# Mutating a nanobody against ferrous iron transport protein A

Our target was ferrous iron transport protein A from Bacillota, or possibly one domain of it: MPGTKPIDEPNGARRLTELIVGQAGTVASLAQDRPGTRKKLAALGLLPGTRVRLLQRFPSYLIQAGRTQIVLDAELAREIWVRSD

Our starting binder was this nanobody: QVQLVESVGGLVQPGDSLRLSCAASGPNFDSYSMAWFRQVPGKEREFVSHISTSGFTDYADSVEGRFTISRDSAKRTVYLQMNTLAPEDTAAYYCAAFLVGSRQMDRPDSYDSWGQGTLVTVSS

Co-folded model of the target and the binder:
């Protein structure tokens, strides 16, 4: 199959890693099968309902989350599902 | 591991400008997120500004519009341009950096490497 990556979340949510720079949205879900990862994301202030904007993809992901900026490695970033605007 | 050395600060008058620099030694300068923090004796280190690896910036509300952070890859240096200084800006200023991990950029515990600090005094 070609390298097309399907969306794993219903209702059009996409992984944070699949947004384009400048795109904003709302966190829909986190780390469905990875409770340790979900705990790390919560400790960074990322919860369902959090408003986020992707600022940078390389070399790591930088997001605006409320009044703070958070850097994420790709492993954590791909576990954040975002319903884009 | 990066080593960070801030420029000499100074004693200035209200309304003056001052530019701090932070020279980084070691490999991988372009891969570091860099920040400035400041500390008044008896208080916790306070976030001043951050600059990402790709040059995105952020500022504490108290300095936004007056301070500008920048980086120069060729000189392996981060700068803090401080304009319209007020007595409330008197503090020890610290350069900070981290290379890897997932971090909140405005938290001191997010940073792995720190400069020695440099004193900026704005007369009252």
């Amino acid at each position: 199959m070609p390298g097309t990556k399907p969306i794993d979340e219903p209702n059009g949510a996409r992984r944070l890693t699949e947004l384009i720079v400048g795109q904003a949205g709302t966190v829909a879900s986190l780390a469905q099968d990875r409770p340790g990862t979900r705990k790390k994301l919560a400790a960074l202030g990322l919860l369902p309902g959090t408003r986020v904007r992707l600022l940078q993809r390389f070399p790591s992901y930088l997001i605006q989350a409320g009044r703070t900026q958070i850097v994420l490695d790709a492993e954590l970033a791909r576990e954040i599902w975002v319903r884009s605007d | 591991q990066v080593q960070l050395v801030e420029s000499v600060g100074g004693l200035v008058q209200p309304g003056d400008s001052l530019r701090l620099s932070c020279a980084a030694s070691g490999p991988n300068f372009d891969s570091y997120s860099m920040a400035w923090f400041r500390q008044v004796p008896g208080k916790e280190r306070e976030f001043v500004s951050h600059i990402s690896t790709s040059g995105f910036t952020d500022y504490a509300d108290s300095v936004e519009g007056r301070f500008t952070i920048s980086r120069d890859s060729a000189k392996r240096t981060v700068y803090l341009q401080m304009n319209t200084l007020a007595p409330e800006d008197t503090a020890a200023y610290y350069c900070a950096a981290f290379l890897v991990g997932s971090r909140q950029m405005d938290r001191p515990d997010s940073y792995d490497s720190w400069g020695q600090g440099t004193l900026v005094t704005v007369s009252s």

The site comprised target strand residues L55, Q56, L62 and T68 to L72, with nearby loops and helices. The binder's CDR2 loop gathered around target Q56, its CDR3 paired backbone to backbone with target Q69 and V71, and its framework D61 formed a salt bridge with target R67. Numbering runs sequentially along each chain and follows no antibody scheme.

All structures and outcomes here were computed, and none was tested experimentally. Each variant mutated the best binder so far, which we will call the template.

1. We begin with S52→Q, at a CDR2 serine that hydrogen-bonded to target Q56. The variant scored far below the template and could not be placed reliably on the target. Glutamine was perhaps too long for this spot.

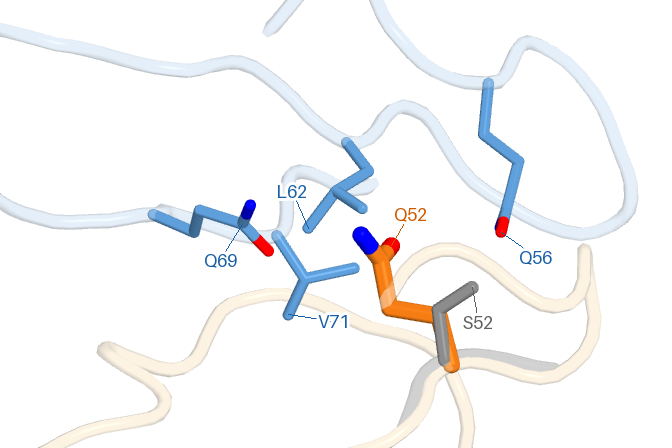
S52→Q is overlaid on the earlier pose, with the old side chain gray, the new one orange, and target Q56, L62, Q69 and V71 blue. Dashes in these pictures mark polar contacts in a single prediction; the text goes by what most predictions agree on, which may be fewer bonds.

2. Next came S54→D/G101→N. In CDR2, S54 had hydrogen-bonded to target Q56 and the F58 backbone, while G101 in CDR3 grazed target V71. The pair underperformed badly in silico. No dependable pose emerged, and neither mutation could be blamed alone.

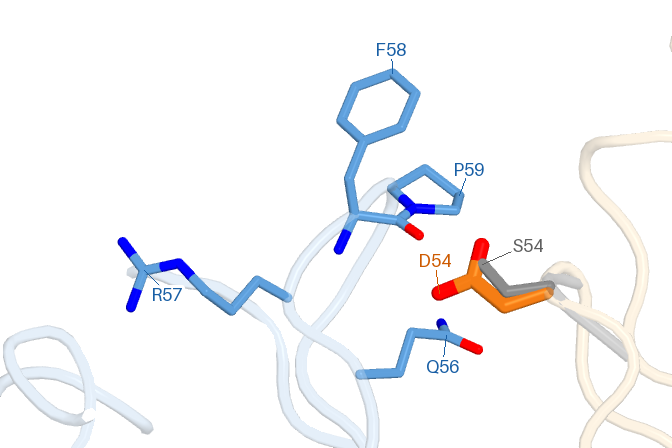
S54→D is overlaid on the earlier pose beside target Q56, R57, F58 and P59.

3. S54→G/M105→V changed that same serine and a CDR3 methionine that lay against target Q69 and V71. It scored above the template and replaced it. G54 kept only its backbone hydrogen bond to Q56, while V105 kept the backbone pairing and packing with Q69 but lost V71. Both old side chains were apparently dispensable, though the lost contacts did not explain the gain.

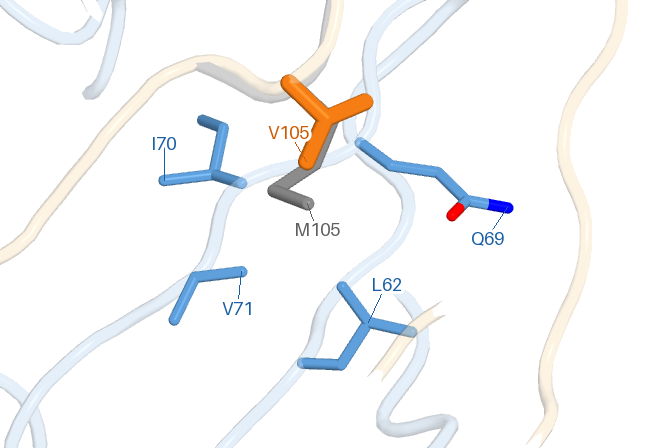
M105→V is shown with target L62, Q69, I70 and V71.

4. With S52→R we return to the serine that bonded to target Q56. This variant fell far below the template, with no credible pose. As with glutamine, a long side chain probably could not fit where a small hydroxyl had.

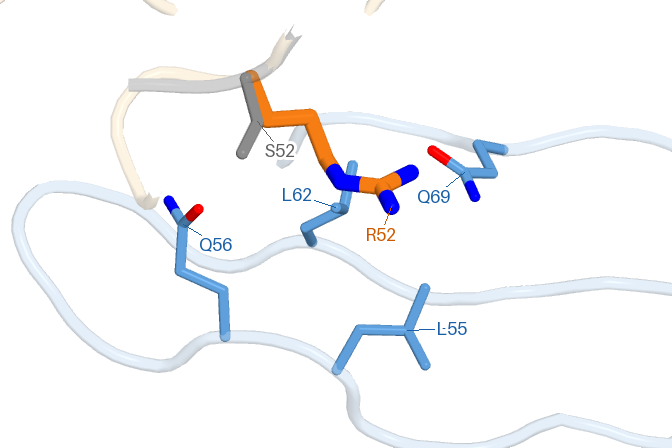
S52→R is superimposed on the earlier pose near target L55, Q56, L62 and Q69.

5. T57→V/Y59→W altered two CDR2 residues: T57 brushed target Q69, and Y59 had no lasting contact. The variant scored about level with the template and was not kept. V57 gained a backbone hydrogen bond to Q69, seemingly worth little here, and W59 stayed unengaged.

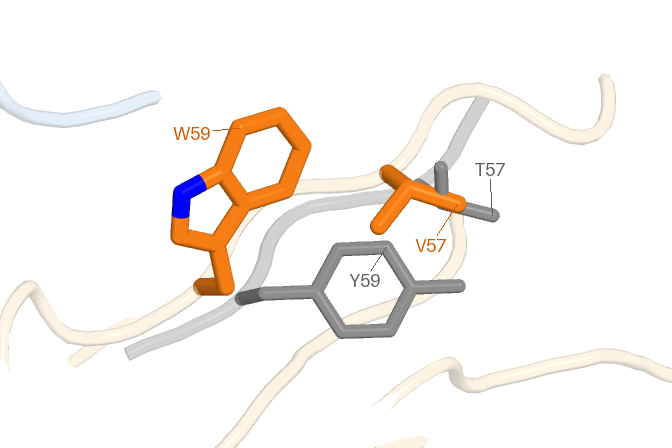
T57→V/Y59→W is shown with no target residue near enough to draw.

6. T57→N/Q104→R revisited that threonine and changed CDR3 Q104, which touched target L44 and hydrogen-bonded to its backbone. The pair outperformed the template in silico, and both mutations were carried forward. N57 made a backbone hydrogen bond to target Q69, while R104 rested on L44 without the old bond. Valine had made the same Q69 bond without a gain, so that bond alone was an unlikely explanation.

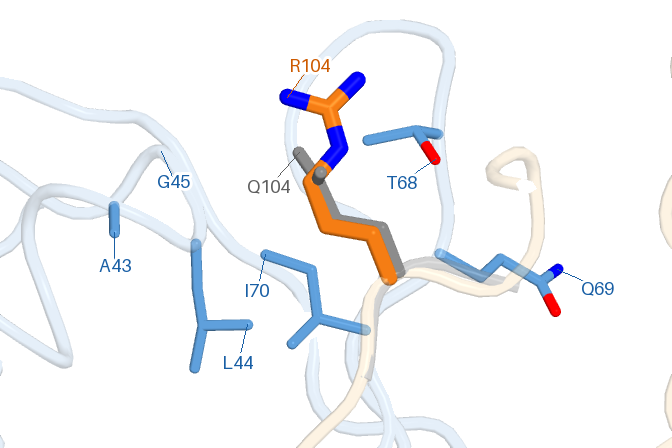
Q104→R appears among target A43, L44, G45 and T68 to I70.

7. D58→Y/D106→L replaced two aspartates. D58 in CDR2 lay against target Q69 and bonded to its backbone, and D106 in CDR3 hydrogen-bonded to target T68. The result was far below the template, and the binder's placement became uncertain. Lost polar bonds or added bulk could have been responsible.

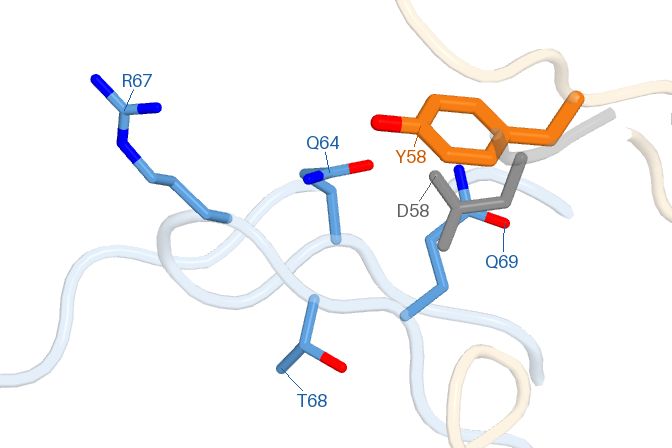
D58→Y is shown beside target Q64, R67, T68 and Q69.

8. In T53→W/G54→H, both original residues hydrogen-bonded to target Q56, and T53 also touched target P59. The variant underperformed heavily in silico. Both new residues bonded to the target's F58 backbone, W53 spread over F58, P59, S60 and V71, and H54 leaned on Q56. Neither kept its hydrogen bond to Q56, and the broader contact apparently did not make up for disturbing this turn.

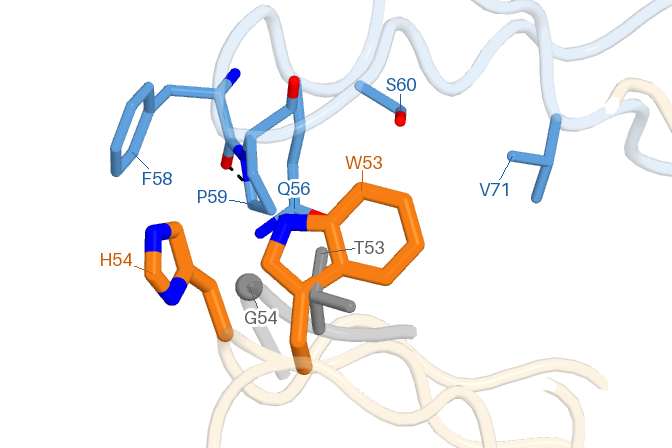
T53→W/G54→H appears with target Q56, F58, P59, S60 and V71.

9. F98→Y added a hydroxyl to the CDR3 ring that rested on target V71. It scored far below the template. Y98 still rested on V71, so the contacts offered no explanation, although burying an unpartnered hydroxyl was one possible cost.

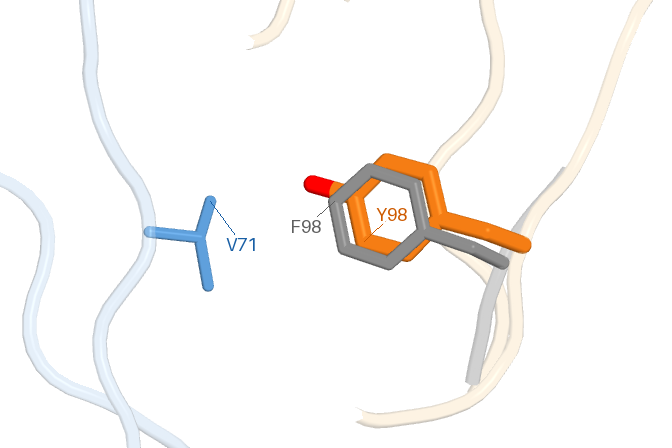
F98→Y is shown next to target V71.

10. V105→Q changed the valine that packed against target Q69 and paired with its backbone. In silico it underperformed by a wide margin, leaving no trustworthy pose. Since methionine and valine had both been accommodated, this position probably preferred a nonpolar side chain.

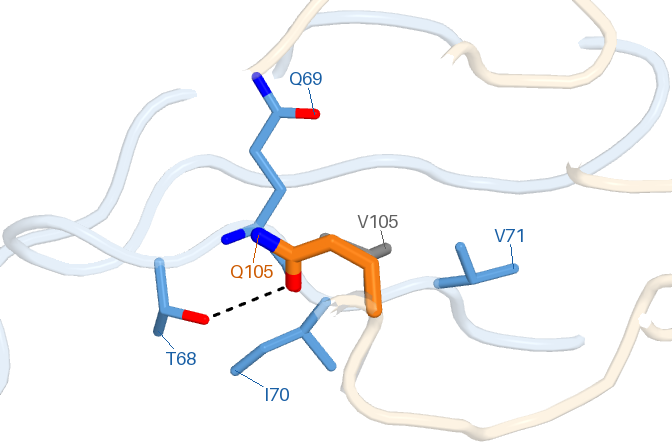
V105→Q appears alongside target T68, Q69, I70 and V71.

11. S33→T/G101→L involved two glancing contacts, CDR1 S33 with target V71 and G101 with target V71 and D73. The pair scored far below the template. Both new residues only skimmed V71, and binder H50 gained a hydrogen bond to target Q69 as N57 lost its own. CDR3 may have needed glycine's flexibility, but that mutation was not tested alone.

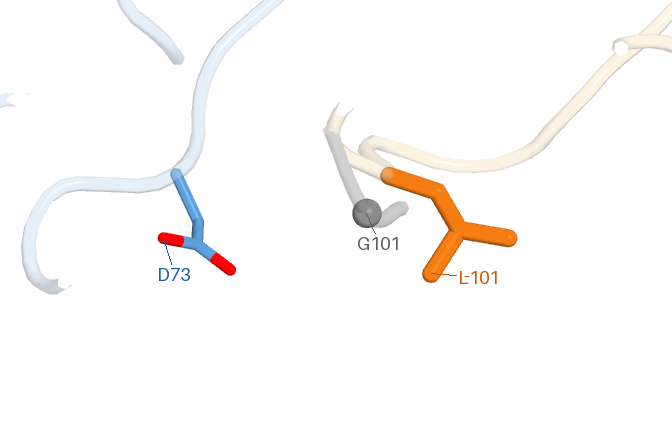
G101→L is shown near target D73.

12. G54→L/G101→I replaced two glycines, one bonded through its backbone to target Q56 and the other at the edge of target V71 and D73. This variant underperformed severely in silico and had no convincing placement. Either branched side chain might have distorted its loop.

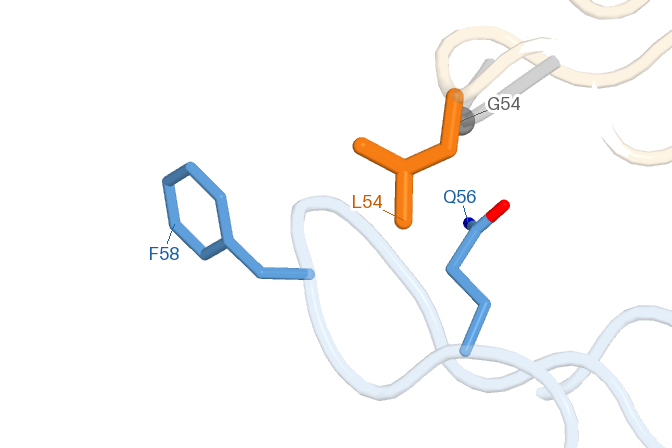
G54→L is overlaid on the earlier pose with target Q56 and F58.

13. S52→I/F56→L changed the serine bonded to target Q56 and the CDR2 ring covering target L55, Q56 and L62. It scored below the template. I52 touched L62, and L56 retained L55 and L62, but both lost Q56. Binder T53 switched to a backbone bond with Q56, G54 and N57 lost their bonds to the target, and H50 gained one to Q69. Disruption around Q56 was a plausible cause.

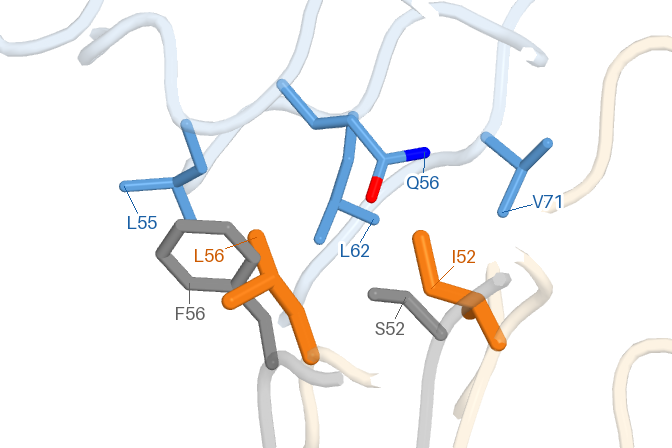
S52→I/F56→L appears with target L55, Q56, L62 and V71.

14. V100→R changed a CDR3 residue with no persistent target contact. The variant outperformed the template in silico and took its place. R100 had no persistent contact either, so the interface did not explain the gain. A charged side chain may simply have suited an exposed position.

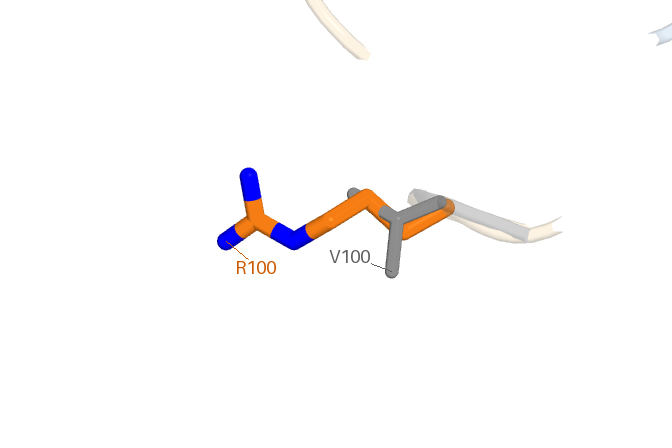
V100→R is shown without target residues, none being close enough to draw.

15. S102→F replaced a CDR3 serine that touched target L72 and L76 and hydrogen-bonded to both the backbone and side chain of D73. It scored far below the template. F102 reached target K40, L44, L72 and L76 but lost the D73 bonds, which probably mattered more than extra packing.

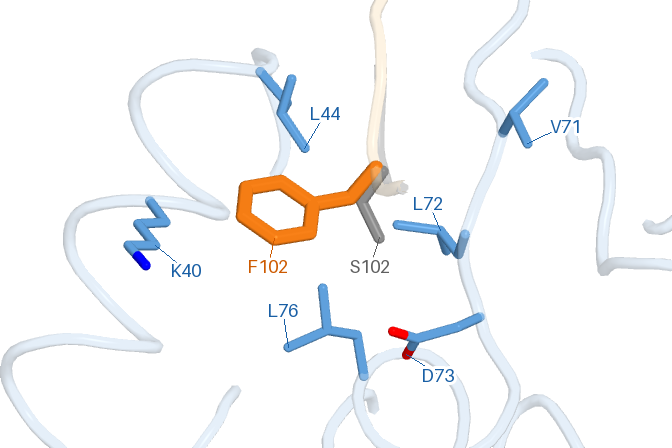
S102→F sits among target K40, L44, V71, L72, D73 and L76.

16. G54→Q changed only the glycine whose backbone bonded to target Q56. The variant underperformed sharply in silico. The binder adopted a different pose, with Q54 against target L55 and Q56 and the hydrogen bond gone. This supported the idea that position 54 had little room for anything beyond serine.

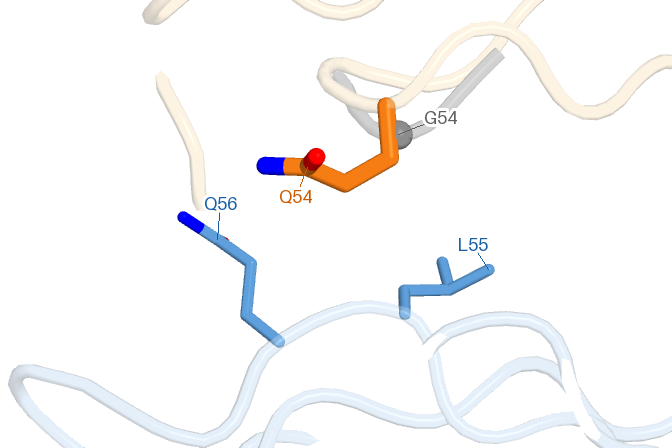
G54→Q is shown with target L55 and Q56, the old binder overlaid on the new pose.

17. T53→V/D58→L replaced residues that hydrogen-bonded to target Q56 and the target Q69 backbone, respectively. It scored on a par with the template, which was retained. Both bonds vanished, but V53 still touched target P59 and L58 lay against target T68 and Q69. Packing may have compensated for the lost bonds.

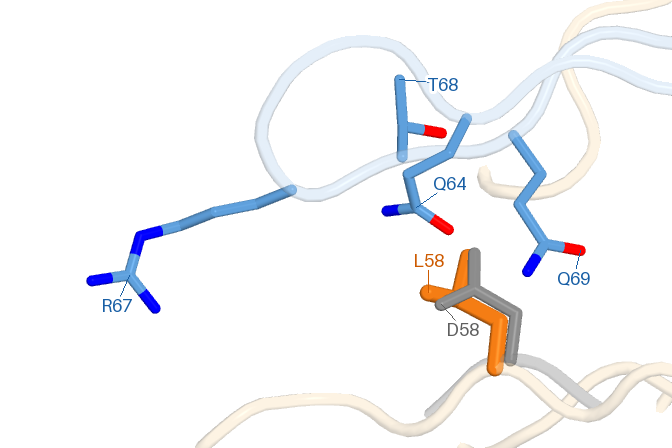
D58→L appears beside target Q64, R67, T68 and Q69.

The best design was variant 14, carrying S54→G/T57→N/V100→R/Q104→R/M105→V. It scored far above the starting nanobody, and its interface was predicted with confidence.

Its sequence was: QVQLVESVGGLVQPGDSLRLSCAASGPNFDSYSMAWFRQVPGKEREFVSHISTGGFNDYADSVEGRFTISRDSAKRTVYLQMNTLAPEDTAAYYCAAFLRGSRRVDRPDSYDSWGQGTLVTVSS

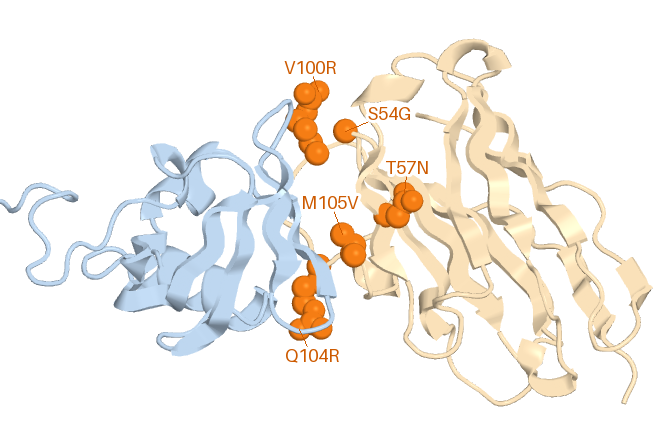
The final complex shows the target in pale blue, the binder in pale orange, and side chains that differ from the start as orange spheres.

So what did this target want? In CDR2, the predictions favored compact residues around target Q56: serine at binder position 52, glycine at 54, and threonine or possibly valine at 53. The best design also kept F56 over target L55 and L62, N57 and D58 against target Q69, and the untested D61 salt bridge. Position 58 tolerated leucine in a paired change, so its charge seemed optional.

In CDR3, the predictions favored backbone pairing of binder positions 103 and 105 with target V71 and Q69, a nonpolar side chain at 105, phenylalanine at 98, and a small hydrogen-bonding serine at 102 facing target D73. Arginine was favored at 100, and at 104 when accompanied by N57.

The predictions argued against larger residues at 52, 54 and 102, tyrosine at 98 and glutamine at 105. Replacing G101 or D106 also looked risky, though neither was changed alone. Overall, they favored preserving the close hydrogen bonds to target Q56, Q69, V71 and D73 over covering more surface with bulky side chains.